Side-chain edits in a minibinder against a nucleotidyltransferase domain protein

The target was a polymerase beta nucleotidyltransferase domain-containing protein from Bacteroidota.

Target sequence: MILSTEHIKQVIVNFFTDKPVKKVWLFGSYARGEADENSDVDVLVDIDYTKPIGWEYFSWNDELSDRLKKKVDIVSAGWENKFVKPFIDKDKYIIYER

Starting binder sequence: SELEREVRREIKRMKLILEEASEFFTLEEIIEILEELIRIYKRRRDDADDDDERRRLEILVRMAENFRKQFIRLREIGRRLEEEQGEGGGNQ

A model of the two together, with the target as the first chain:
């Protein structure tokens, strides 16, 4: 199954509205319009560090994957590492901003 | 609770330290550092005489294990993105 960008956006907005997150980007094959049946949904998340972060943070990948019925890969902004960052920056665009 | 607030501060602190480390180390190096840290924390937990220290070390083990999973995922994402963009020229 290939998800529409509109559906991904709706789920992401609903999921992150009550969490300490300022901004979410889509990247990877979905952002490029090149997704196939096996593609993961790749998102970059900018954490609001003025808010506390608890154990629930570590469950976000699985929770979001359950909601989308697709494997979701969440990358935290600032963690991209110099080897991954150019690939992410090339594709990414904003799908949620607080 | 005070314990819950302390745990939240430690998660935030470790996350920010790892963010800084990712500027200087490869993903493999960070994963290896976390693996060694987990081994150290587990050893100290098993040797701890004090229940409060043992509990604190259990929390640190759990945090380090969760952050290790995140870096393993990031490494896999990087490998996939590199392959999808085909920049290495390893085609048929």
């Amino acid at each position: 199954m290939i998800l529409s960008t509109e559906h991904i956006k709706q789920v992401i907005v609903n999921f992150f509205t009550d969490k300490p997150v300022k901004k979410v980007w889509l990247f990877g094959s979905y952002a490029r319009g090149e997704a196939d049946e096996n593609s993961d949904v790749d998102v970059l998340v900018d954490i609001d560090y003025t808010k506390p972060i608890g154990w629930e943070y570590f469950s976000w990948n699985d929770e979001l994957s359950d909601r989308l019925k697709k494997k979701v890969d969440i990358v935290s902004a600032g963690w991209e590492n110099k080897f991954v960052k150019p690939f992410i920056d090339k594709d990414k665009y904003i799908i949620y901003e607080r | 609770s005070e314990l819950e607030r302390e745990v939240r501060r430690e998660i935030k602190r470790m996350k920010l330290i790892l963010e800084e480390a990712s500027e200087f180390f490869t993903l493999e190096e960070i994963i290896e550092i976390l693996e060694e840290l987990i081994r150290i924390y587990k050893r100290r937990r098993d040797d701890a005489d004090d229940d409060d220290e043992r509990r604190r070390l259990e929390i640190l083990v759990r945090m380090a294990e969760n952050f290790r999973k995140q870096f393993i995922r990031l490494r896999e994402i990087g490998r996939r993105l590199e392959e999808e963009q085909g920049e290495g020229g390893g085609n048929q």

All structures and binding effects described here were computed, and none was measured in an experiment.

The starting binder served as the template, the design to which edits were applied until a better one replaced it. The first edit, Gln85Asn, shortened a residue in the binder's third helix that rested on target Phe87. Predicted affinity fell sharply. Asn85 still touched Phe87, so the local contacts did not explain the loss, although binder Arg8 lost its distant salt bridge to target Glu56.

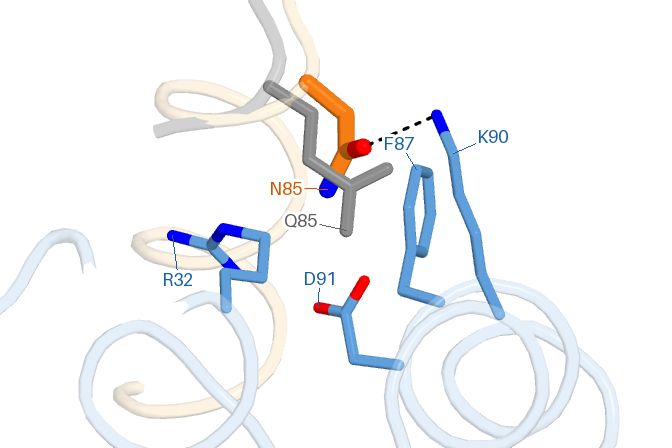
Gln85Asn near target Arg32, Phe87 and Lys90, with the old side chain gray, the new one orange and target residues blue. Each close-up shows one of several predicted models, with close polar atoms joined by dashes; only those that persist from model to model count as bonds in the text.

Phe71Met replaced a third-helix ring that lay against target Trp79. It was predicted to weaken binding greatly. Methionine still reached Trp79, but binder Arg8 and Leu16 lost contacts, suggesting that the rigid ring also helped position the first helix.

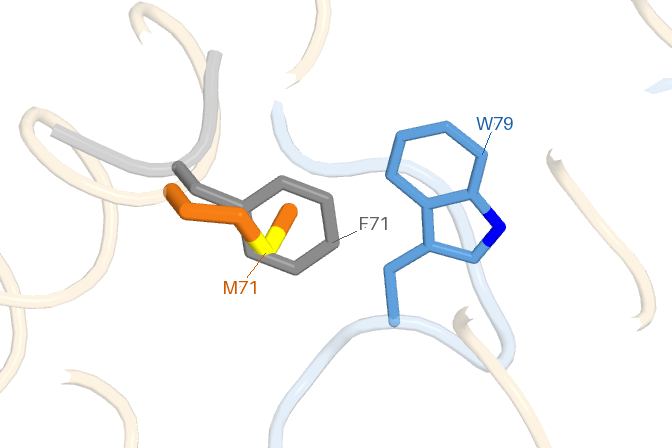
Phe71Met beside target Trp79.

Binder Arg62, also in the third helix, leaned on target Trp55. Arg62Gln was expected to reduce affinity severely, and no reliable bound arrangement emerged. Glutamine lacks arginine's reach and positive charge, both of which may have suited the indole ring.

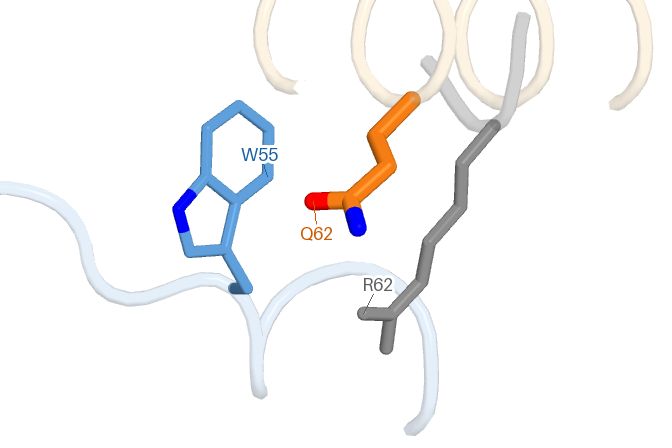
Arg62Gln beside target Trp55.

Leu74Tyr enlarged a third-helix residue nestled against target Val75, Glu80 and Val84. Predicted affinity fell steeply, and the complex could not be modelled with confidence. The site probably had too little room for the ring.

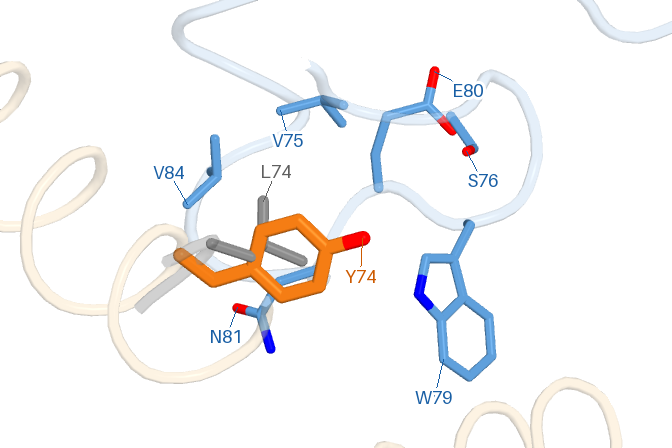
Leu74Tyr among target Val75, Trp79, Glu80 and Val84.

On the same helix, Phe67Met exchanged a ring bridging target Phe58 and Trp79 for a flexible chain. Binding was predicted to weaken markedly. No dependable contacts could be assigned, but a flat aromatic face plausibly fitted between those rings better.

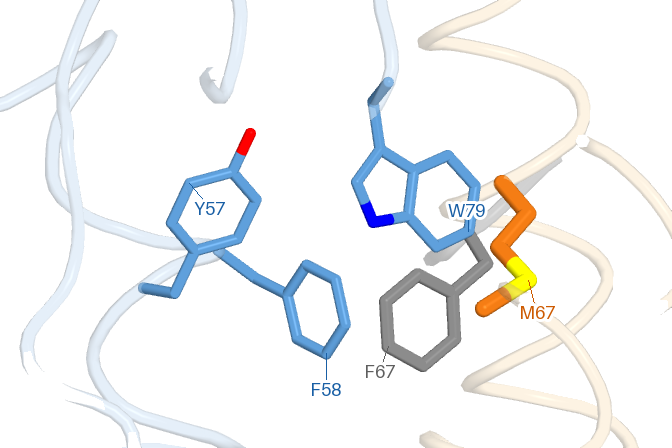
Phe67Met near target Tyr57, Phe58 and Trp79.

Arg62Tyr put an aromatic side chain in place of the arginine on target Trp55. The edit was predicted to be strongly deleterious, leaving the binder's placement uncertain. A stiff, neutral ring perhaps could not stand in for a long, flexible cation.

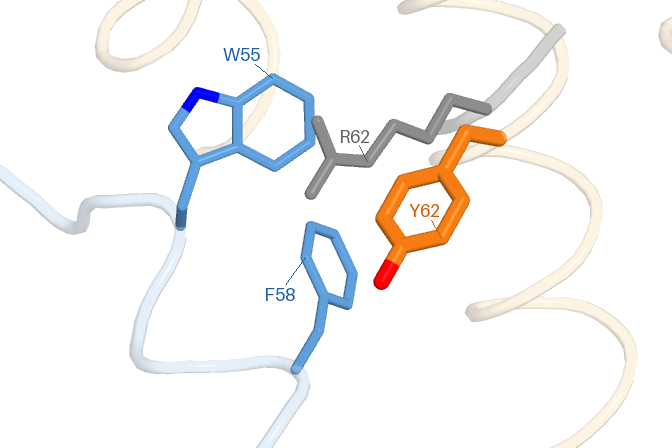
Arg62Tyr near target Trp55 and Phe58.

In the first helix, Leu18Gly removed a side chain that touched target Trp79. A large fall in predicted affinity followed, with no trustworthy binding geometry. Glycine likely both uncovered the tryptophan and loosened the helix.

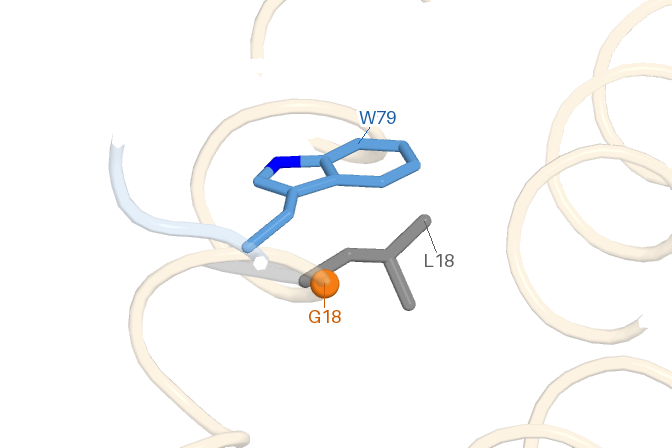
Leu18Gly beside target Trp79, with the variant overlaid on the template's pose.

The next design combined Arg62Met and Gln85Trp, at positions touching target Trp55 and Phe87, respectively. The pair was expected to reduce affinity. Met62 stayed on Trp55, and Trp85 spread across target Arg32, Phe87 and Lys90. However, binder Lys15 lost its hydrogen bond to target Tyr49, and binder Gln70 left target Phe58. Those losses may have outweighed the added surface, though neither edit could be blamed alone.

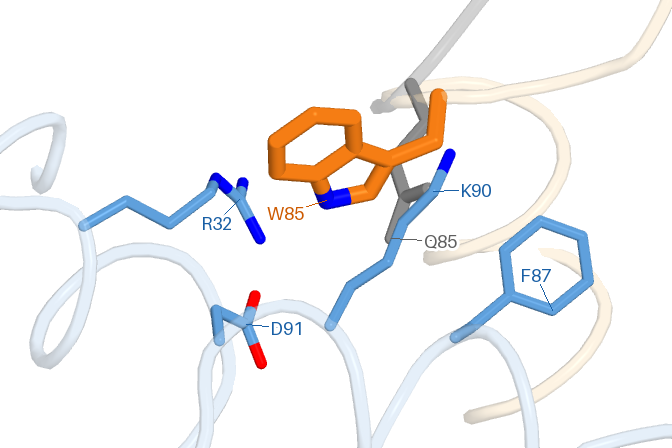
Gln85Trp near target Arg32, Phe87 and Lys90.

Ile11Val was paired with Phe25Met. Ile11, in the first helix, sat against target Ile53, Gly54, Trp55 and Phe58, while the loop residue Phe25 hydrogen-bonded through its backbone to target Asn81. Together the edits were predicted to weaken binding greatly. Met25 kept that bond, but Val11 only grazed Ile53, making the shorter side chain a likely, though not isolated, cause.

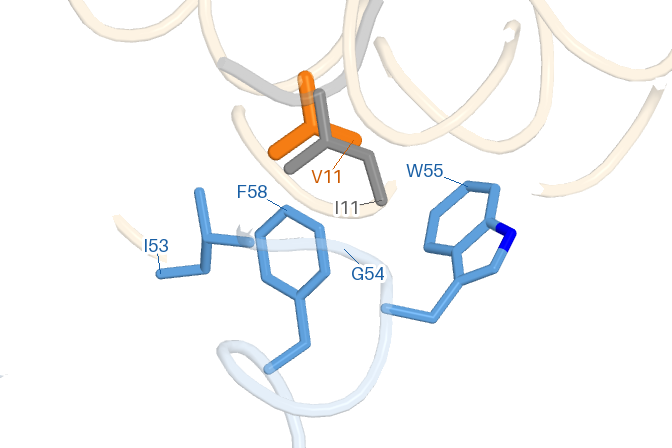
Ile11Val against target Ile53, Gly54, Trp55 and Phe58.

Another design joined Glu19Ile with Leu27Tyr. Glu19, in the first helix, lay over target Gly78 and Trp79, and Leu27, in the second, touched target Asn81. Predicted affinity rose, and this design became the template. Ile19 kept the old contacts and added target Tyr49. Tyr27 hydrogen-bonded to the backbone of target Trp79 and Asn81 and reached Val84, while binder Lys15, Ser22 and Phe25 each gave up a hydrogen bond. Removing a charge from a nonpolar surface and anchoring a hydroxyl on the target loop could both have helped, but their contributions were not separated.

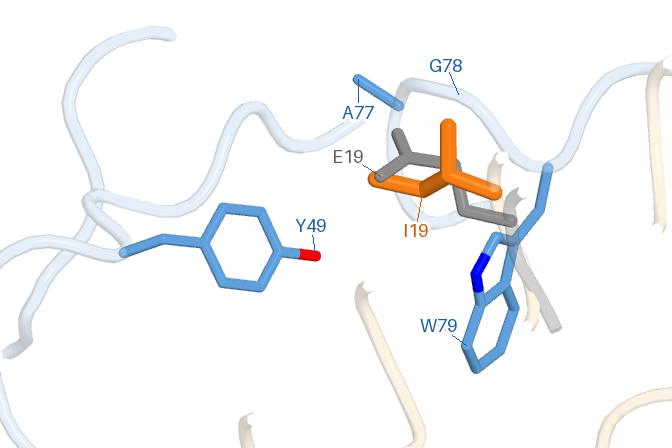
Glu19Ile near target Tyr49, Gly78 and Trp79.

In the new template, Ser22 of the first helix touched target Trp79. Ser22Ile was predicted to be neutral and was not kept. Isoleucine also reached target Asn81, but a nonpolar group beside that polar residue apparently offered little.

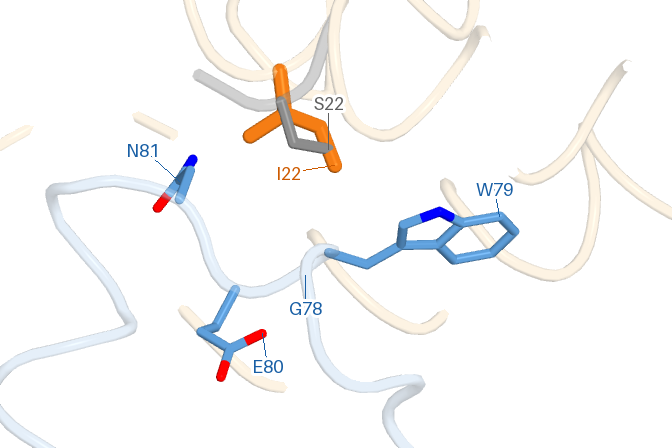
Ser22Ile near target Trp79 and Asn81.

Asn66His and Leu81Met altered two third-helix residues, the former against target Phe58 and the latter against target Phe27 and Phe87. The combination was expected to reduce affinity drastically, and its bound position was unresolved. Either histidine's bulk or the loss of leucine's branched shape might have disturbed the fit against these rings.

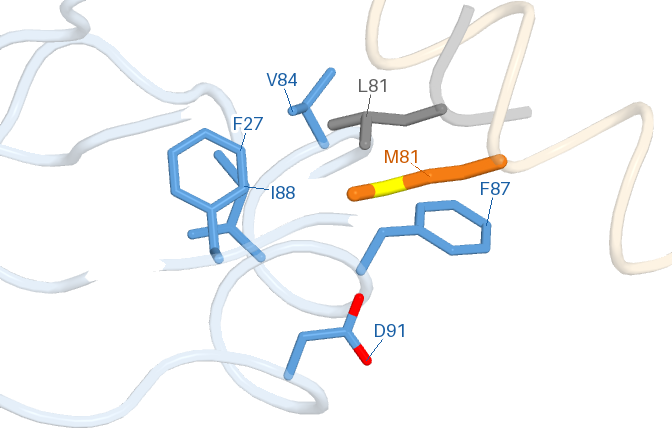
Leu81Met among target Phe27, Val84 and Phe87.

Ser22Arg placed a long cation where serine had met target Trp79. Predicted affinity fell far below the template's. Arg22 hydrogen-bonded to the backbone of target Gly78 and Glu80, but the backbone of binder Lys15 lost its bond to Trp79. Since isoleucine was tolerated, arginine's extra length or the cost of stripping water from its charge was a plausible cause.

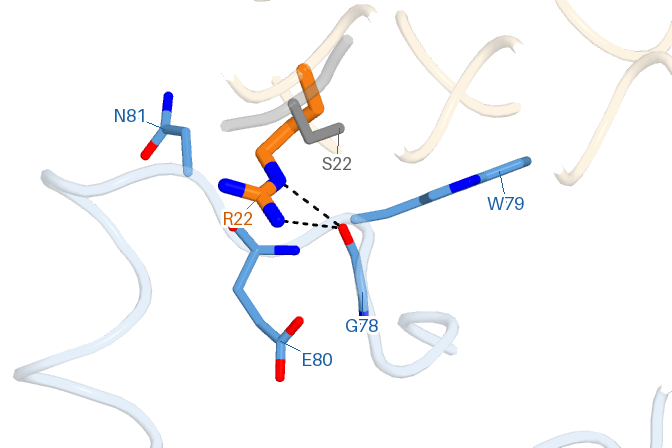
Ser22Arg along target Gly78, Trp79, Glu80 and Asn81.

Ile11Met and Leu16Ile reshaped two first-helix residues, the former on target Ile53, Gly54, Trp55 and Phe58 and the latter on target Tyr49. They were predicted to be deleterious. Met11 retained its partners, whereas Ile16 scarcely reached Tyr49. That looser contact or methionine's greater flexibility could have been responsible.

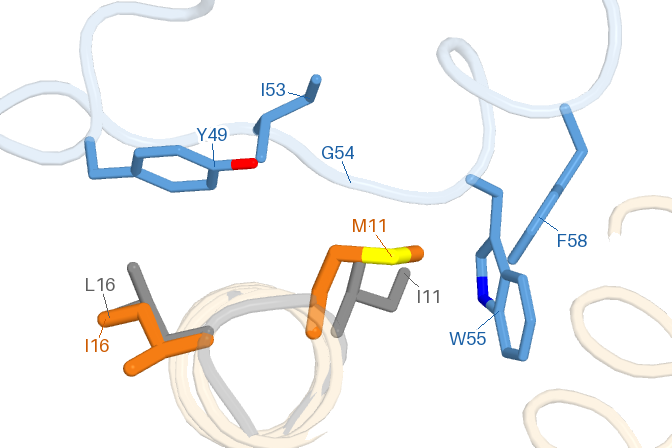
Ile11Met and Leu16Ile near target Tyr49, Ile53, Trp55 and Phe58.

Lys12Val came with Glu87Arg. Lys12, in the first helix, rested on target Tyr49 and hydrogen-bonded to its backbone, while Glu87, in the binder's tail, touched target Phe87. This design was predicted to weaken binding. Val12 still met Tyr49 but lacked the bond, Arg87 found no lasting partner, and the binder shifted, drawing Ile19 away from target Tyr49 and Trp79. The lysine may have been an anchor, although its edit was not tested alone.

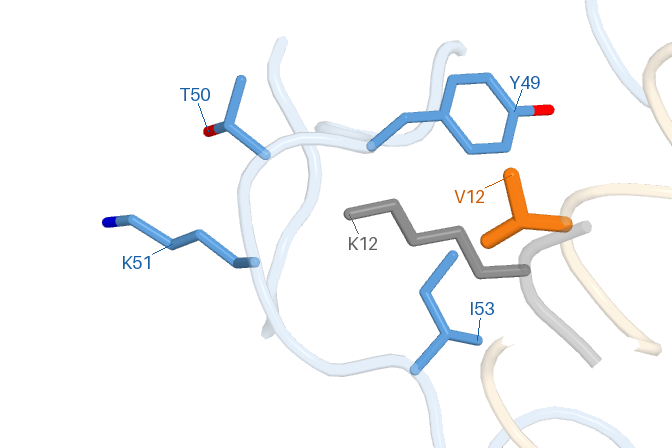
Lys12Val near target Tyr49, Lys51 and Ile53.

Glu82Gln removed the charge from a third-helix residue adjoining target Phe87. Predicted affinity was essentially unchanged, and the template was retained. Gln82 only brushed the ring, suggesting that this contact mattered little.

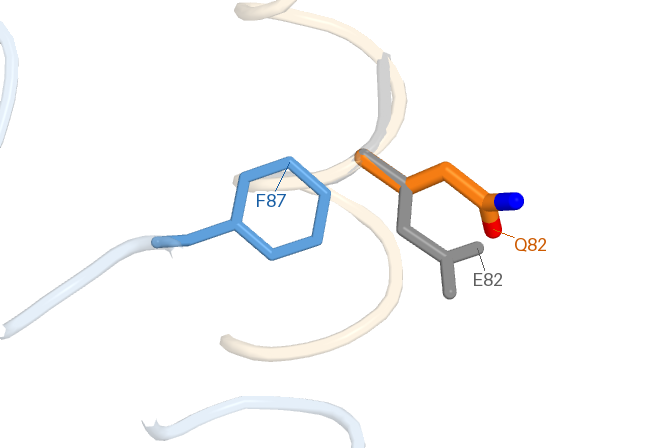
Glu82Gln beside target Phe87.

Arg73Glu and Arg80Tyr replaced two third-helix cations. Arg73 touched target Asn61, and Arg80 formed salt bridges with target Asp40, Asp42 and Asp73. The edits were predicted to be severely deleterious, and no credible complex resulted. Losing positive charges and adding a negative one near the aspartates probably spoiled the electrostatic match.

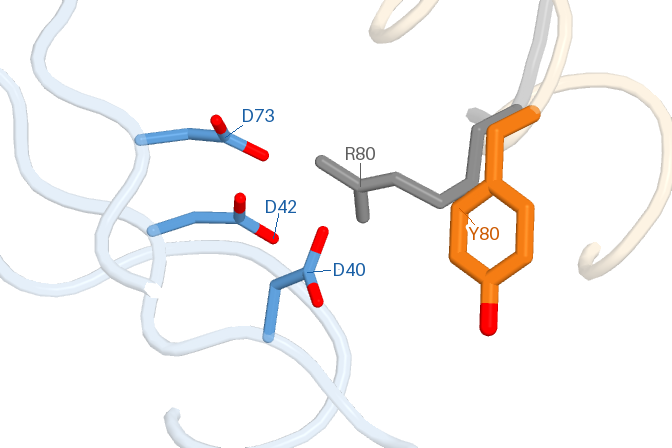
Arg80Tyr near target Asp40, Asp42 and Asp73, with the variant superimposed on the template's pose.

Farther along that helix, Glu84Ala removed a carboxylate paired with target Arg32. The edit was expected to reduce affinity greatly, and the binder could not be placed reliably. The salt bridge likely helped secure this end of the helix.

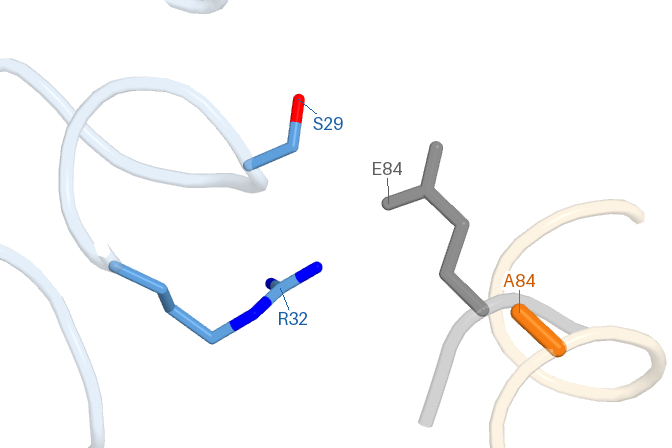
Glu84Ala near target Ser29 and Arg32, with the variant overlaid on the template's pose.

Arg8Asp reversed the charge of a first-helix residue that, in this template, lay along target Pro52, Ile53 and Gly54 without its original salt bridge. The edit was predicted to strengthen binding and was kept. Asp8 stayed against Pro52 and hydrogen-bonded to the Ile53 backbone. Binder Val7 gained contact with Gly54, and binder Lys12 reached Ile53 and bonded to the backbone of target Lys51. A short hydrogen-bond acceptor may have let the helix settle closer to this stretch of the target.

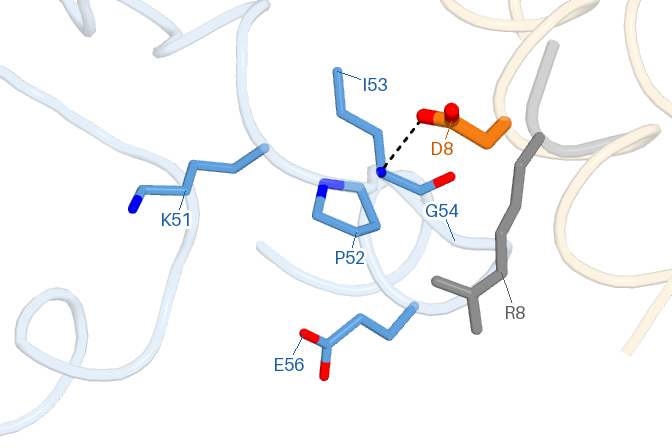
Arg8Asp near target Lys51, Pro52, Ile53 and Gly54.

The best design overall carried Arg8Asp, Glu19Ile and Leu27Tyr, and its predicted affinity was far above that of the starting binder.

Final binder sequence: SELEREVDREIKRMKLILIEASEFFTYEEIIEILEELIRIYKRRRDDADDDDERRRLEILVRMAENFRKQFIRLREIGRRLEEEQGEGGGNQ

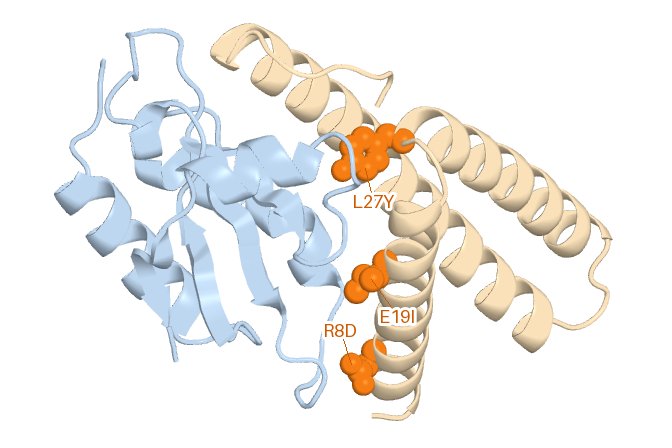
The final complex, with the target pale blue, the binder pale orange and side chains that differ from the start as orange spheres.

The predictions favored closely fitted nonpolar side chains on the target's hydrophobic surface around Phe58 and Trp79: branched ones at binder Ile11, Leu18 and Leu74, and rings at Phe67 and Phe71. They also favored keeping binder Arg62 on target Trp55, Arg80 at the aspartate cluster, Glu84 opposite target Arg32 and Gln85 on target Phe87. Binder Asp8, Lys12 and Tyr27 supplied hydrogen bonds to the target's backbone, with Tyr27 favored jointly with a nonpolar Ile19. The changes to avoid, by these predictions, were trimming the central nonpolar side chains, replacing the central rings with methionine, crowding position 74, putting arginine at position 22 and removing the third helix's salt bridges. Extra contacts alone did not ensure higher predicted affinity.